# A nanobody against a response regulator transcription factor

The target was a response regulator transcription factor from an Anaerolineales bacterium, possibly a single domain of it: MSLPANKILIVFDEPMIAQLYDLILRNQGFETVVADLAAEPDIEWWLNDIDLVVFEKNMYFPKHALTSDHLFSRAKGSISSIVLVNKADDPTPFDSGLQHRGLRKPVAPDRLKAVVQDIFANA

The starting nanobody, numbered sequentially along its chain, was: QVQLQESGGGLVQAGGSLRLSCAASGYTSGIKSTGWYRQAPGKEREFVAAIFRDGRTSYADSVKGRFTISRDNAKNTVYLQMNSLKPEDTAVYYCAAVAAGDYPTMYWGQGTQVTVSS

Co-folded model of the target and the binder:
């Protein structure tokens, strides 16, 4: 269990949507980092100090040569994850135990909050 | 169900200032944040600034210290004060709002041109 702030990495394409989710989670007392994809963030450093990563399927990070599948594989080894998938996609490949959830977009802010709270309550 | 109308764009010399306005109408009680994006010719649209219902603000690094976002709740209007303008700030500026009833939805204005001459 990570101490003391339960840190979340948020990786979304659309900045104002990422900011909405960041605000919701910060208001619940979580520490959050929104990935700045234009600045090519140090994903490996953040995953080492992250309790939960929230990201979209089909993302690609060219500087780090990472895909969403790489992020999910890395998360399954050490941290919790929530993967948002498009409406036509199957979210079940991203469900694994209580700590890994797949959610079909669109995802209501209250639903994301509840899933995050559920993950940390069962950590 | 949310309409956004920008105003205040124009031509200004480098080092000058402009103030953009974004007036919201329709179902404004559901708006969680309002902000600005910009798109220069031949470039992708980029985030500029946003202000949240609780008053928090966020800025792109390229505009920090020069641009200030603010809100007048009585007028349902968000302002972008742009100081120390550079030719690189030349773009169409779009107001954007996120409303989040059951699901997040982005609404967009029509855009207003800002041109900064050297």

All the structures and binding changes here were predicted by computation, not observed in experiments.

1. G35S/D54N was predicted to be a large setback. In the starting binder, G35 of CDR1 grazed the target's M16, and D54 of CDR2 grazed its L23. The mutant had no reliable binding pose, which such faint contacts did little to explain. The starting design remained the current lead.

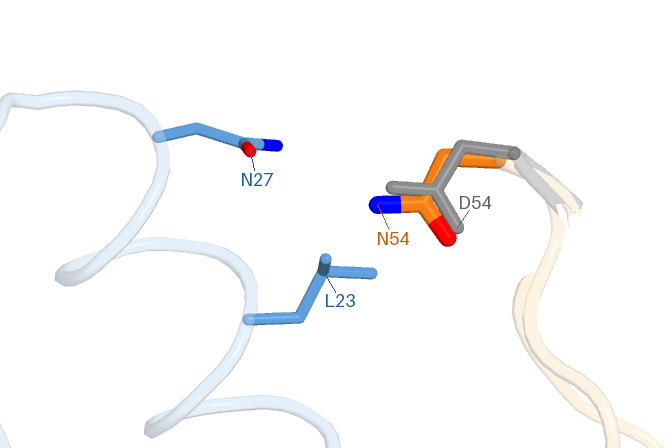
D54N near target L23 and N27, overlaid on the earlier pose, with the old side chain gray, the new one orange and target residues blue. Each close-up shows one of several predicted models, with close polar atoms joined by dashes; the discussion ignores those that don't recur across predictions.

2. Set against the current lead, F52A/V98F fell far short in the prediction. F52 in CDR2 had rested on the target's Q19 and L23, and V98 in CDR3 on its M16 and I17. Removing one ring may have left a gap, and adding the other may have crowded the helix. No convincing complex emerged.

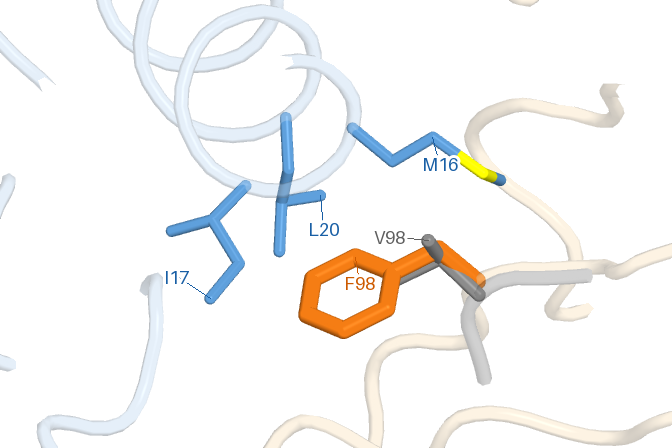
V98F beside target M16, I17 and L20.

3. Given R56K/P104I, the binder was expected to bind better. In CDR3, I104 kept proline's packing against target L20, Y21 and P109, and added a backbone hydrogen bond to target V107. Unlike proline, isoleucine has a backbone NH to donate, which plausibly helped. In CDR2, K56 gave up arginine's faint contacts with target L23, R26 and N27. Elsewhere, binder F47 left target Q19, and binder D61 no longer sat near the like charge of target D36. This mutant became the current lead.

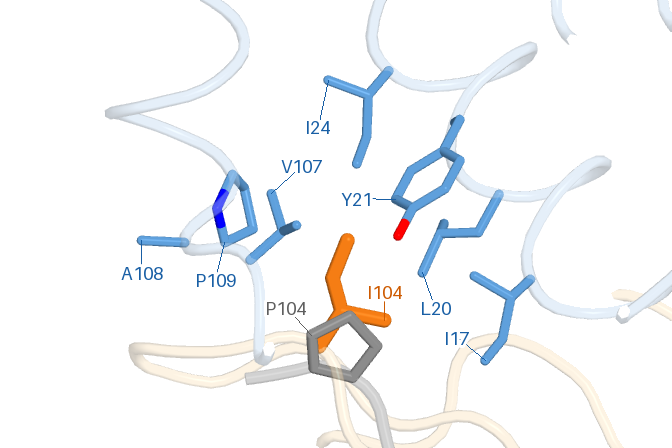
P104I among target L20, Y21, V107 and P109.

4. Following G35N/V98I, predicted binding was much weaker. Both substitutions added bulk near the target's M16, which G35 had brushed and V98 had packed against, along with I17 and L20. The mutant found no dependable pose, perhaps for lack of room.

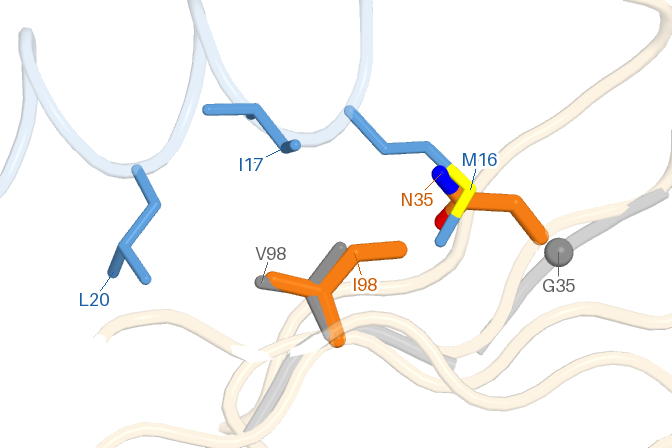
V98I and G35N near target M16, I17 and L20, overlaid on the earlier pose.

5. When the binder took on S58A/D102G, its modelled engagement was severely impaired. Alanine removed the CDR2 hydroxyl that had hydrogen-bonded to target Q19. Glycine replaced an aspartate that only skimmed target A108 and P109, but it may have loosened CDR3. Either could have accounted for the lack of a credible pose.

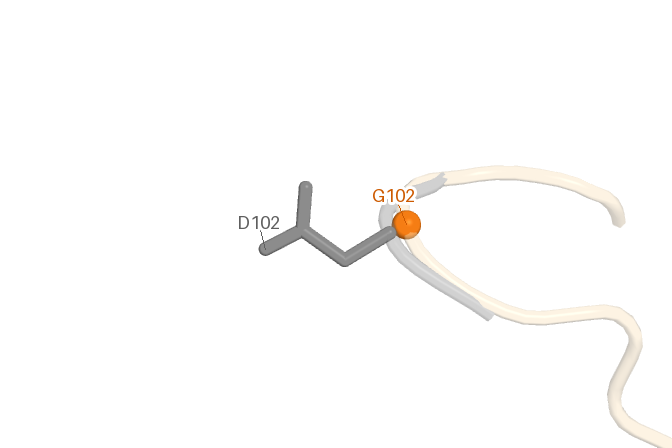
D102G, with no target residue close enough to be drawn.

6. G35I/S58L came out as a major predicted setback, with no trustworthy pose. Isoleucine put a branched side chain where glycine had just reached target M16, and leucine could not reproduce serine's hydrogen bond to target Q19. Making these small residues larger and more hydrophobic evidently did not pay in combination.

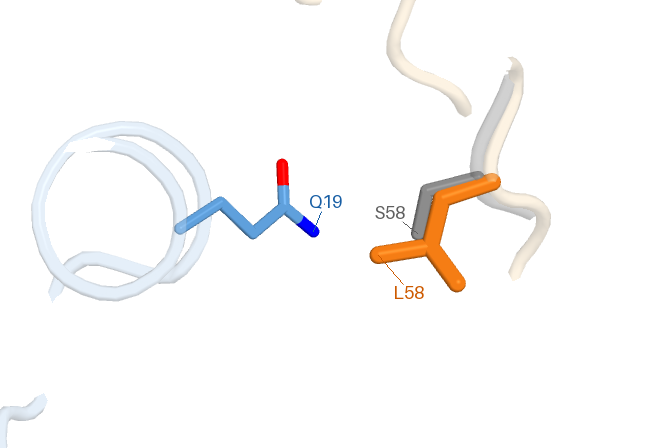
S58L beside target Q19, overlaid on the earlier pose.

7. The substitution set F52D/I104T badly underperformed the current lead in the model. F52 had lain against target Q19, and I104 against target L20, Y21 and P109. Smaller, more polar side chains probably covered these surfaces poorly. Threonine could in principle have kept the backbone bond to target V107, but no pose was firm enough to tell.

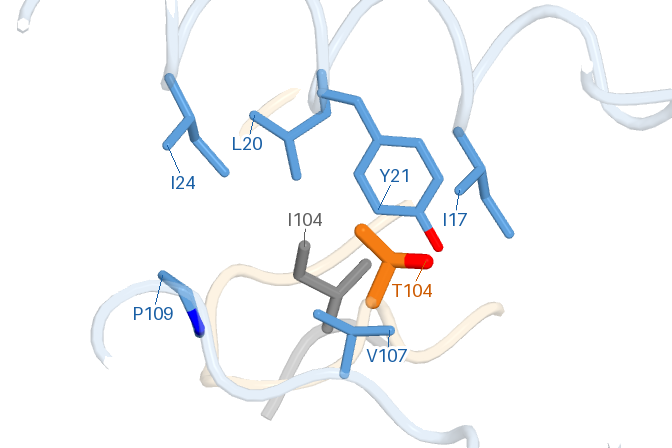
I104T amid target L20, Y21, V107 and P109, overlaid on the earlier pose.

8. With F52L/A100W, the binder was expected to bind far worse. Leucine kept hydrophobic character beside target Q19 but lacked the flat ring. Tryptophan brought great bulk to a CDR3 position that had only brushed target L20 and P109. Without a reliable complex, the two effects could not be separated.

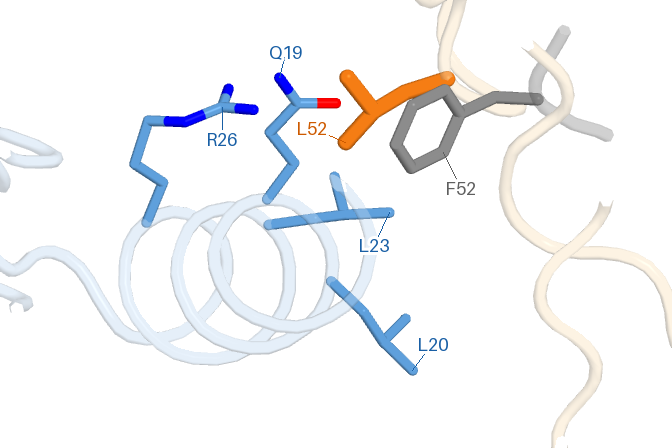
F52L near target Q19, L20, L23 and R26.

9. After G35V/F52D, computed binding was again much weaker, and the pose was uncertain. Valine added bulk near target M16, while aspartate replaced the ring on target Q19 with a short, charged group. Both positions had figured in earlier losses, so either could have been responsible.

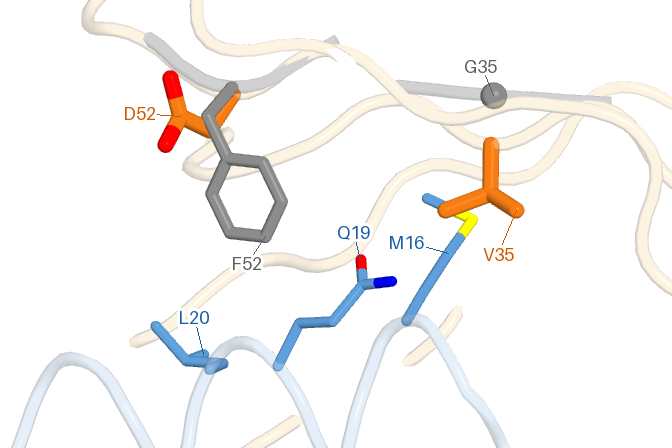
F52D and G35V near target M16, Q19 and L20, overlaid on the earlier pose.

10. Once the binder took on G35Y/Y103W, its predicted engagement was badly impaired. Y103 in CDR3 had packed on the target's loop at P106 and A108, and G35 lay close to its M16. Neither enlarged residue could be placed with confidence. Every mutant replacing G35 had now lost its pose, suggesting a need for glycine, although each carried a second substitution.

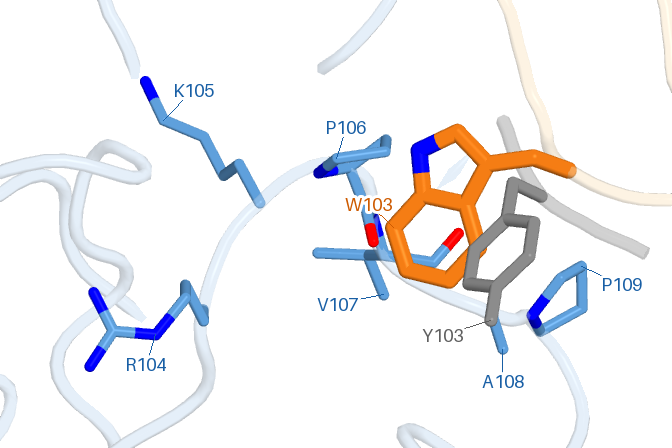
Y103W against the target stretch from R104 to P109, overlaid on the earlier pose.

11. D102G/M106W was a large setback in the prediction. The binder's flexible M106, in CDR3, had fitted against target E14, M16 and I17, where a rigid indole may have been too big. D102G, at the edge of target A108 and P109, once more appeared in a mutant with no settled pose, so tryptophan could not be blamed alone.

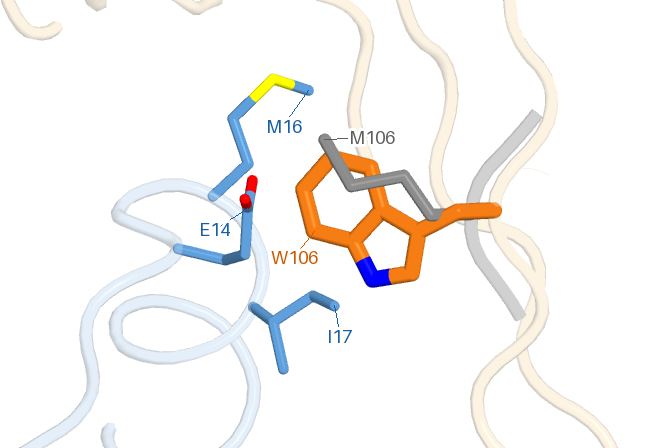
M106W beside target E14, M16 and I17, overlaid on the earlier pose.

12. Compared with the current lead, V98Y/G101W was predicted to perform far worse. V98 had nestled against target M16, I17 and L20, while G101 just reached target P109. Large aromatics at these CDR3 positions may have clashed with the target or distorted the loop, and no convincing arrangement was found.

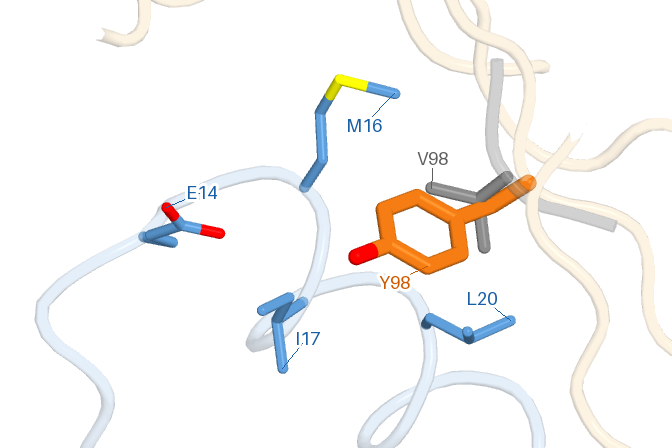
V98Y facing target E14, M16, I17 and L20.

13. Given F52W/Y103L, the binder was expected to bind better. W52 still packed on target Q19, but also hydrogen-bonded to it and reached target L20. An indole offers both a broader face and an NH donor, which seemed to suit this partly polar patch. L103 retained tyrosine's contacts with target P106 and A108, so a ring appeared unnecessary there. The pair was carried forward as the current lead.

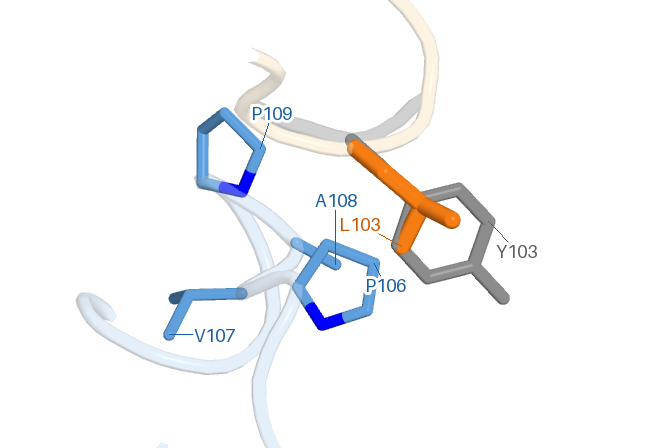
Y103L against target P106, V107, A108 and P109.

14. Following S58T/V98I, predicted binding was weaker. T58 only grazed target Q19, as serine did in the current lead. I98 added target I17 to valine's contacts with M16 and L20, but the binder's M106 lost its packing on target E14. The extra bulk may have nudged that neighbor aside. Because V98I retained a pose here, G35N looked the likelier cause of the collapse in mutant 4.

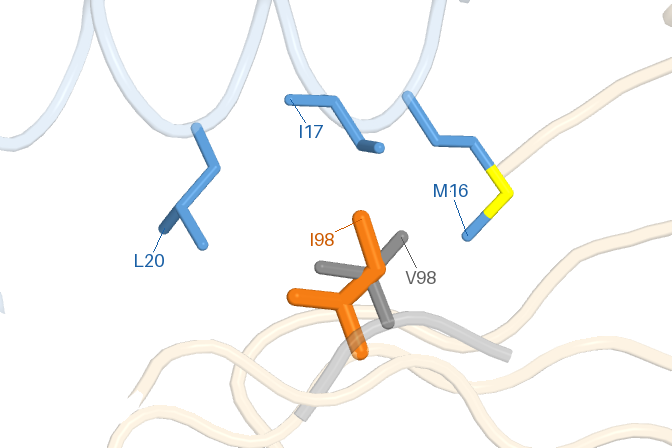
V98I against target M16, I17 and L20.

15. When the binder took on W52F/L103I, its modelled engagement was impaired. Returning to phenylalanine gave up the hydrogen bond to target Q19 and the packing on L20. I103 held target P106 but lost A108, perhaps because isoleucine branches closer to the backbone. Both positions shed contacts, and the current lead stood.

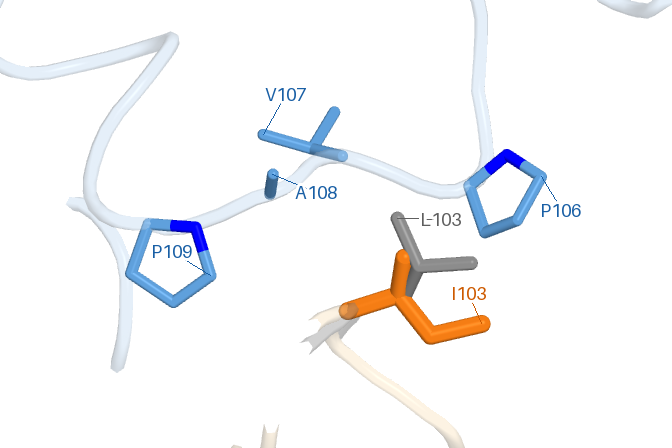
L103I beside target P106, V107, A108 and P109.

16. K32E/T105Y was a predicted improvement. In CDR3, T105 had made no lasting contact, whereas tyrosine packed on target P106, as aromatic rings often do on proline. In CDR1, E32 leaned on target L20 just as lysine had, so the contacts revealed no role for the charge reversal. Binder A100 also settled onto target L20, and I104 reached target I24. This mutant became the current lead.

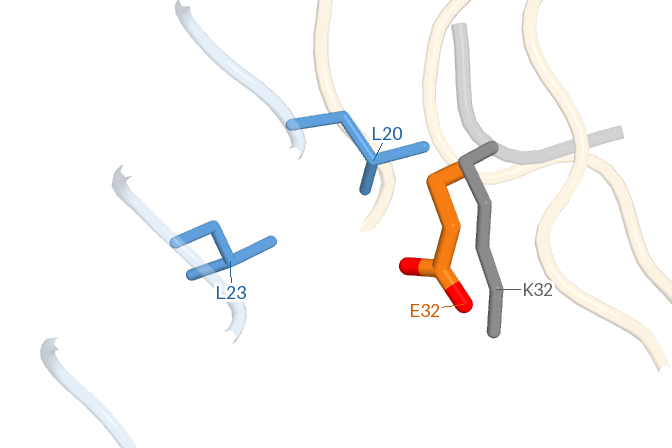
K32E near target L20 and L23.

17. The substitution set G30S/A99S roughly matched the current lead in the prediction. Position 30 in CDR1 made no sustained target contact before or after, and position 99 in CDR3 only brushed target L20 either way. Small hydroxyl groups seemed tolerable at these margins, but the pair was not kept.

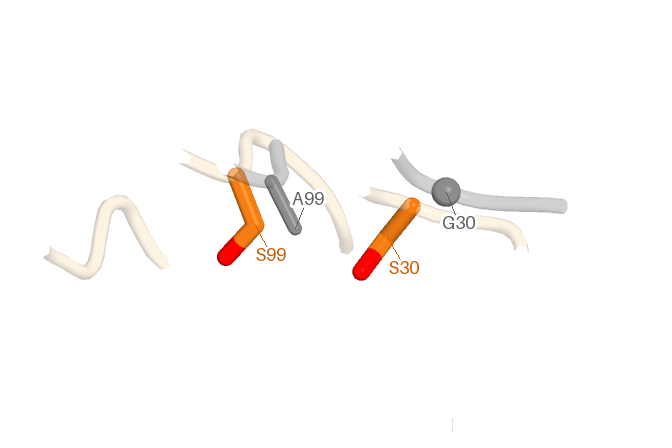
A99S and G30S, with no target residue close enough to be drawn.

18. With V98I/I104Q, the binder was expected to bind worse. I98 touched the same target residues as valine. Q104 hydrogen-bonded to target Y21 and packed on Y21, L84 and K105, but abandoned L20, I24, V107 and P109, along with the backbone bond. CDR3 appeared to shift: D102 gained target P106 and a hydrogen bond to the V107 backbone, L103 moved from P106 to L20, A100 left L20, and Y105 left P106. The new polar bonds probably did not repay the lost hydrophobic fit.

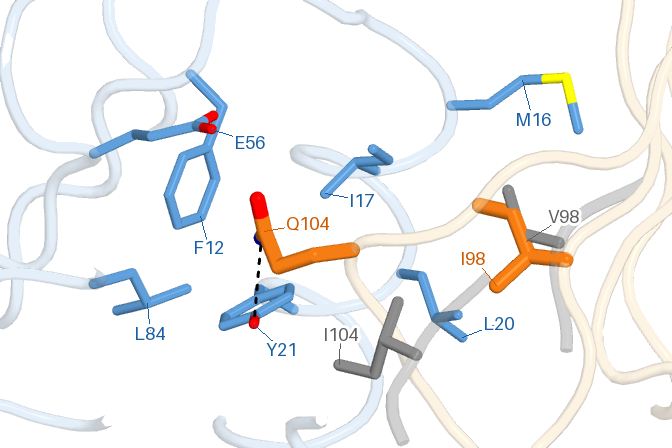
I104Q and V98I near target M16, I17, L20, Y21 and L84, with the old binder overlaid on the new pose.

The best design overall was mutant 16, carrying K32E/F52W/R56K/Y103L/P104I/T105Y. It was predicted to bind far better than the start, with moderate confidence in its interface. Its sequence was: QVQLQESGGGLVQAGGSLRLSCAASGYTSGIESTGWYRQAPGKEREFVAAIWRDGKTSYADSVKGRFTISRDNAKNTVYLQMNSLKPEDTAVYYCAAVAAGDLIYMYWGQGTQVTVSS

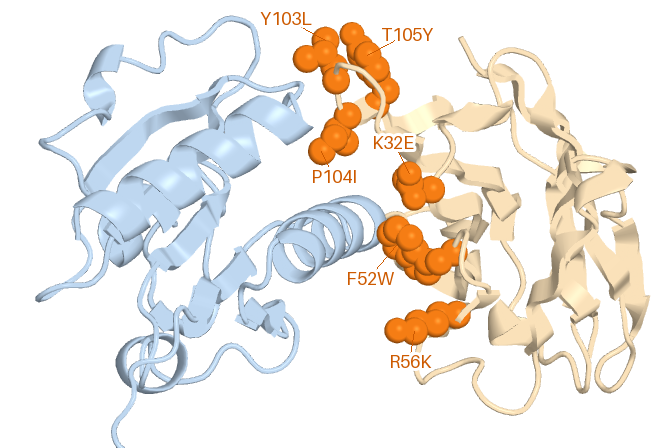
The final complex, with the target pale blue, the binder pale orange and side chains that differ from the start as orange spheres.

The predictions favored a binder that covered the target's helix from P15 to I24 together with its loop from P106 to P109. At one end, the binder's framework residues Y37 and R45 held target E14 by a hydrogen bond and a salt bridge, while Y37, F47 and A50 packed around target M16. These positions were never varied. Beside them, the preferred residues were a compact V98 and a flexible M106 on target M16 and I17, and W52, with its broad ring and hydrogen-bond donor, at target Q19 and L20. Toward the target's loop, the model favored a hydrophobic I104 that filled the patch around L20, Y21, I24 and P109 and bonded to the V107 backbone, flanked by L103 and Y105 on P106.

Since substitutions always came in pairs, the warnings for the binder were also inferences. The predictions argued against replacing G35, removing the ring at 52 or the hydroxyl at 58, placing glycine at 102, making 104 polar, enlarging 98, or putting tryptophan at 100, 101 or 106.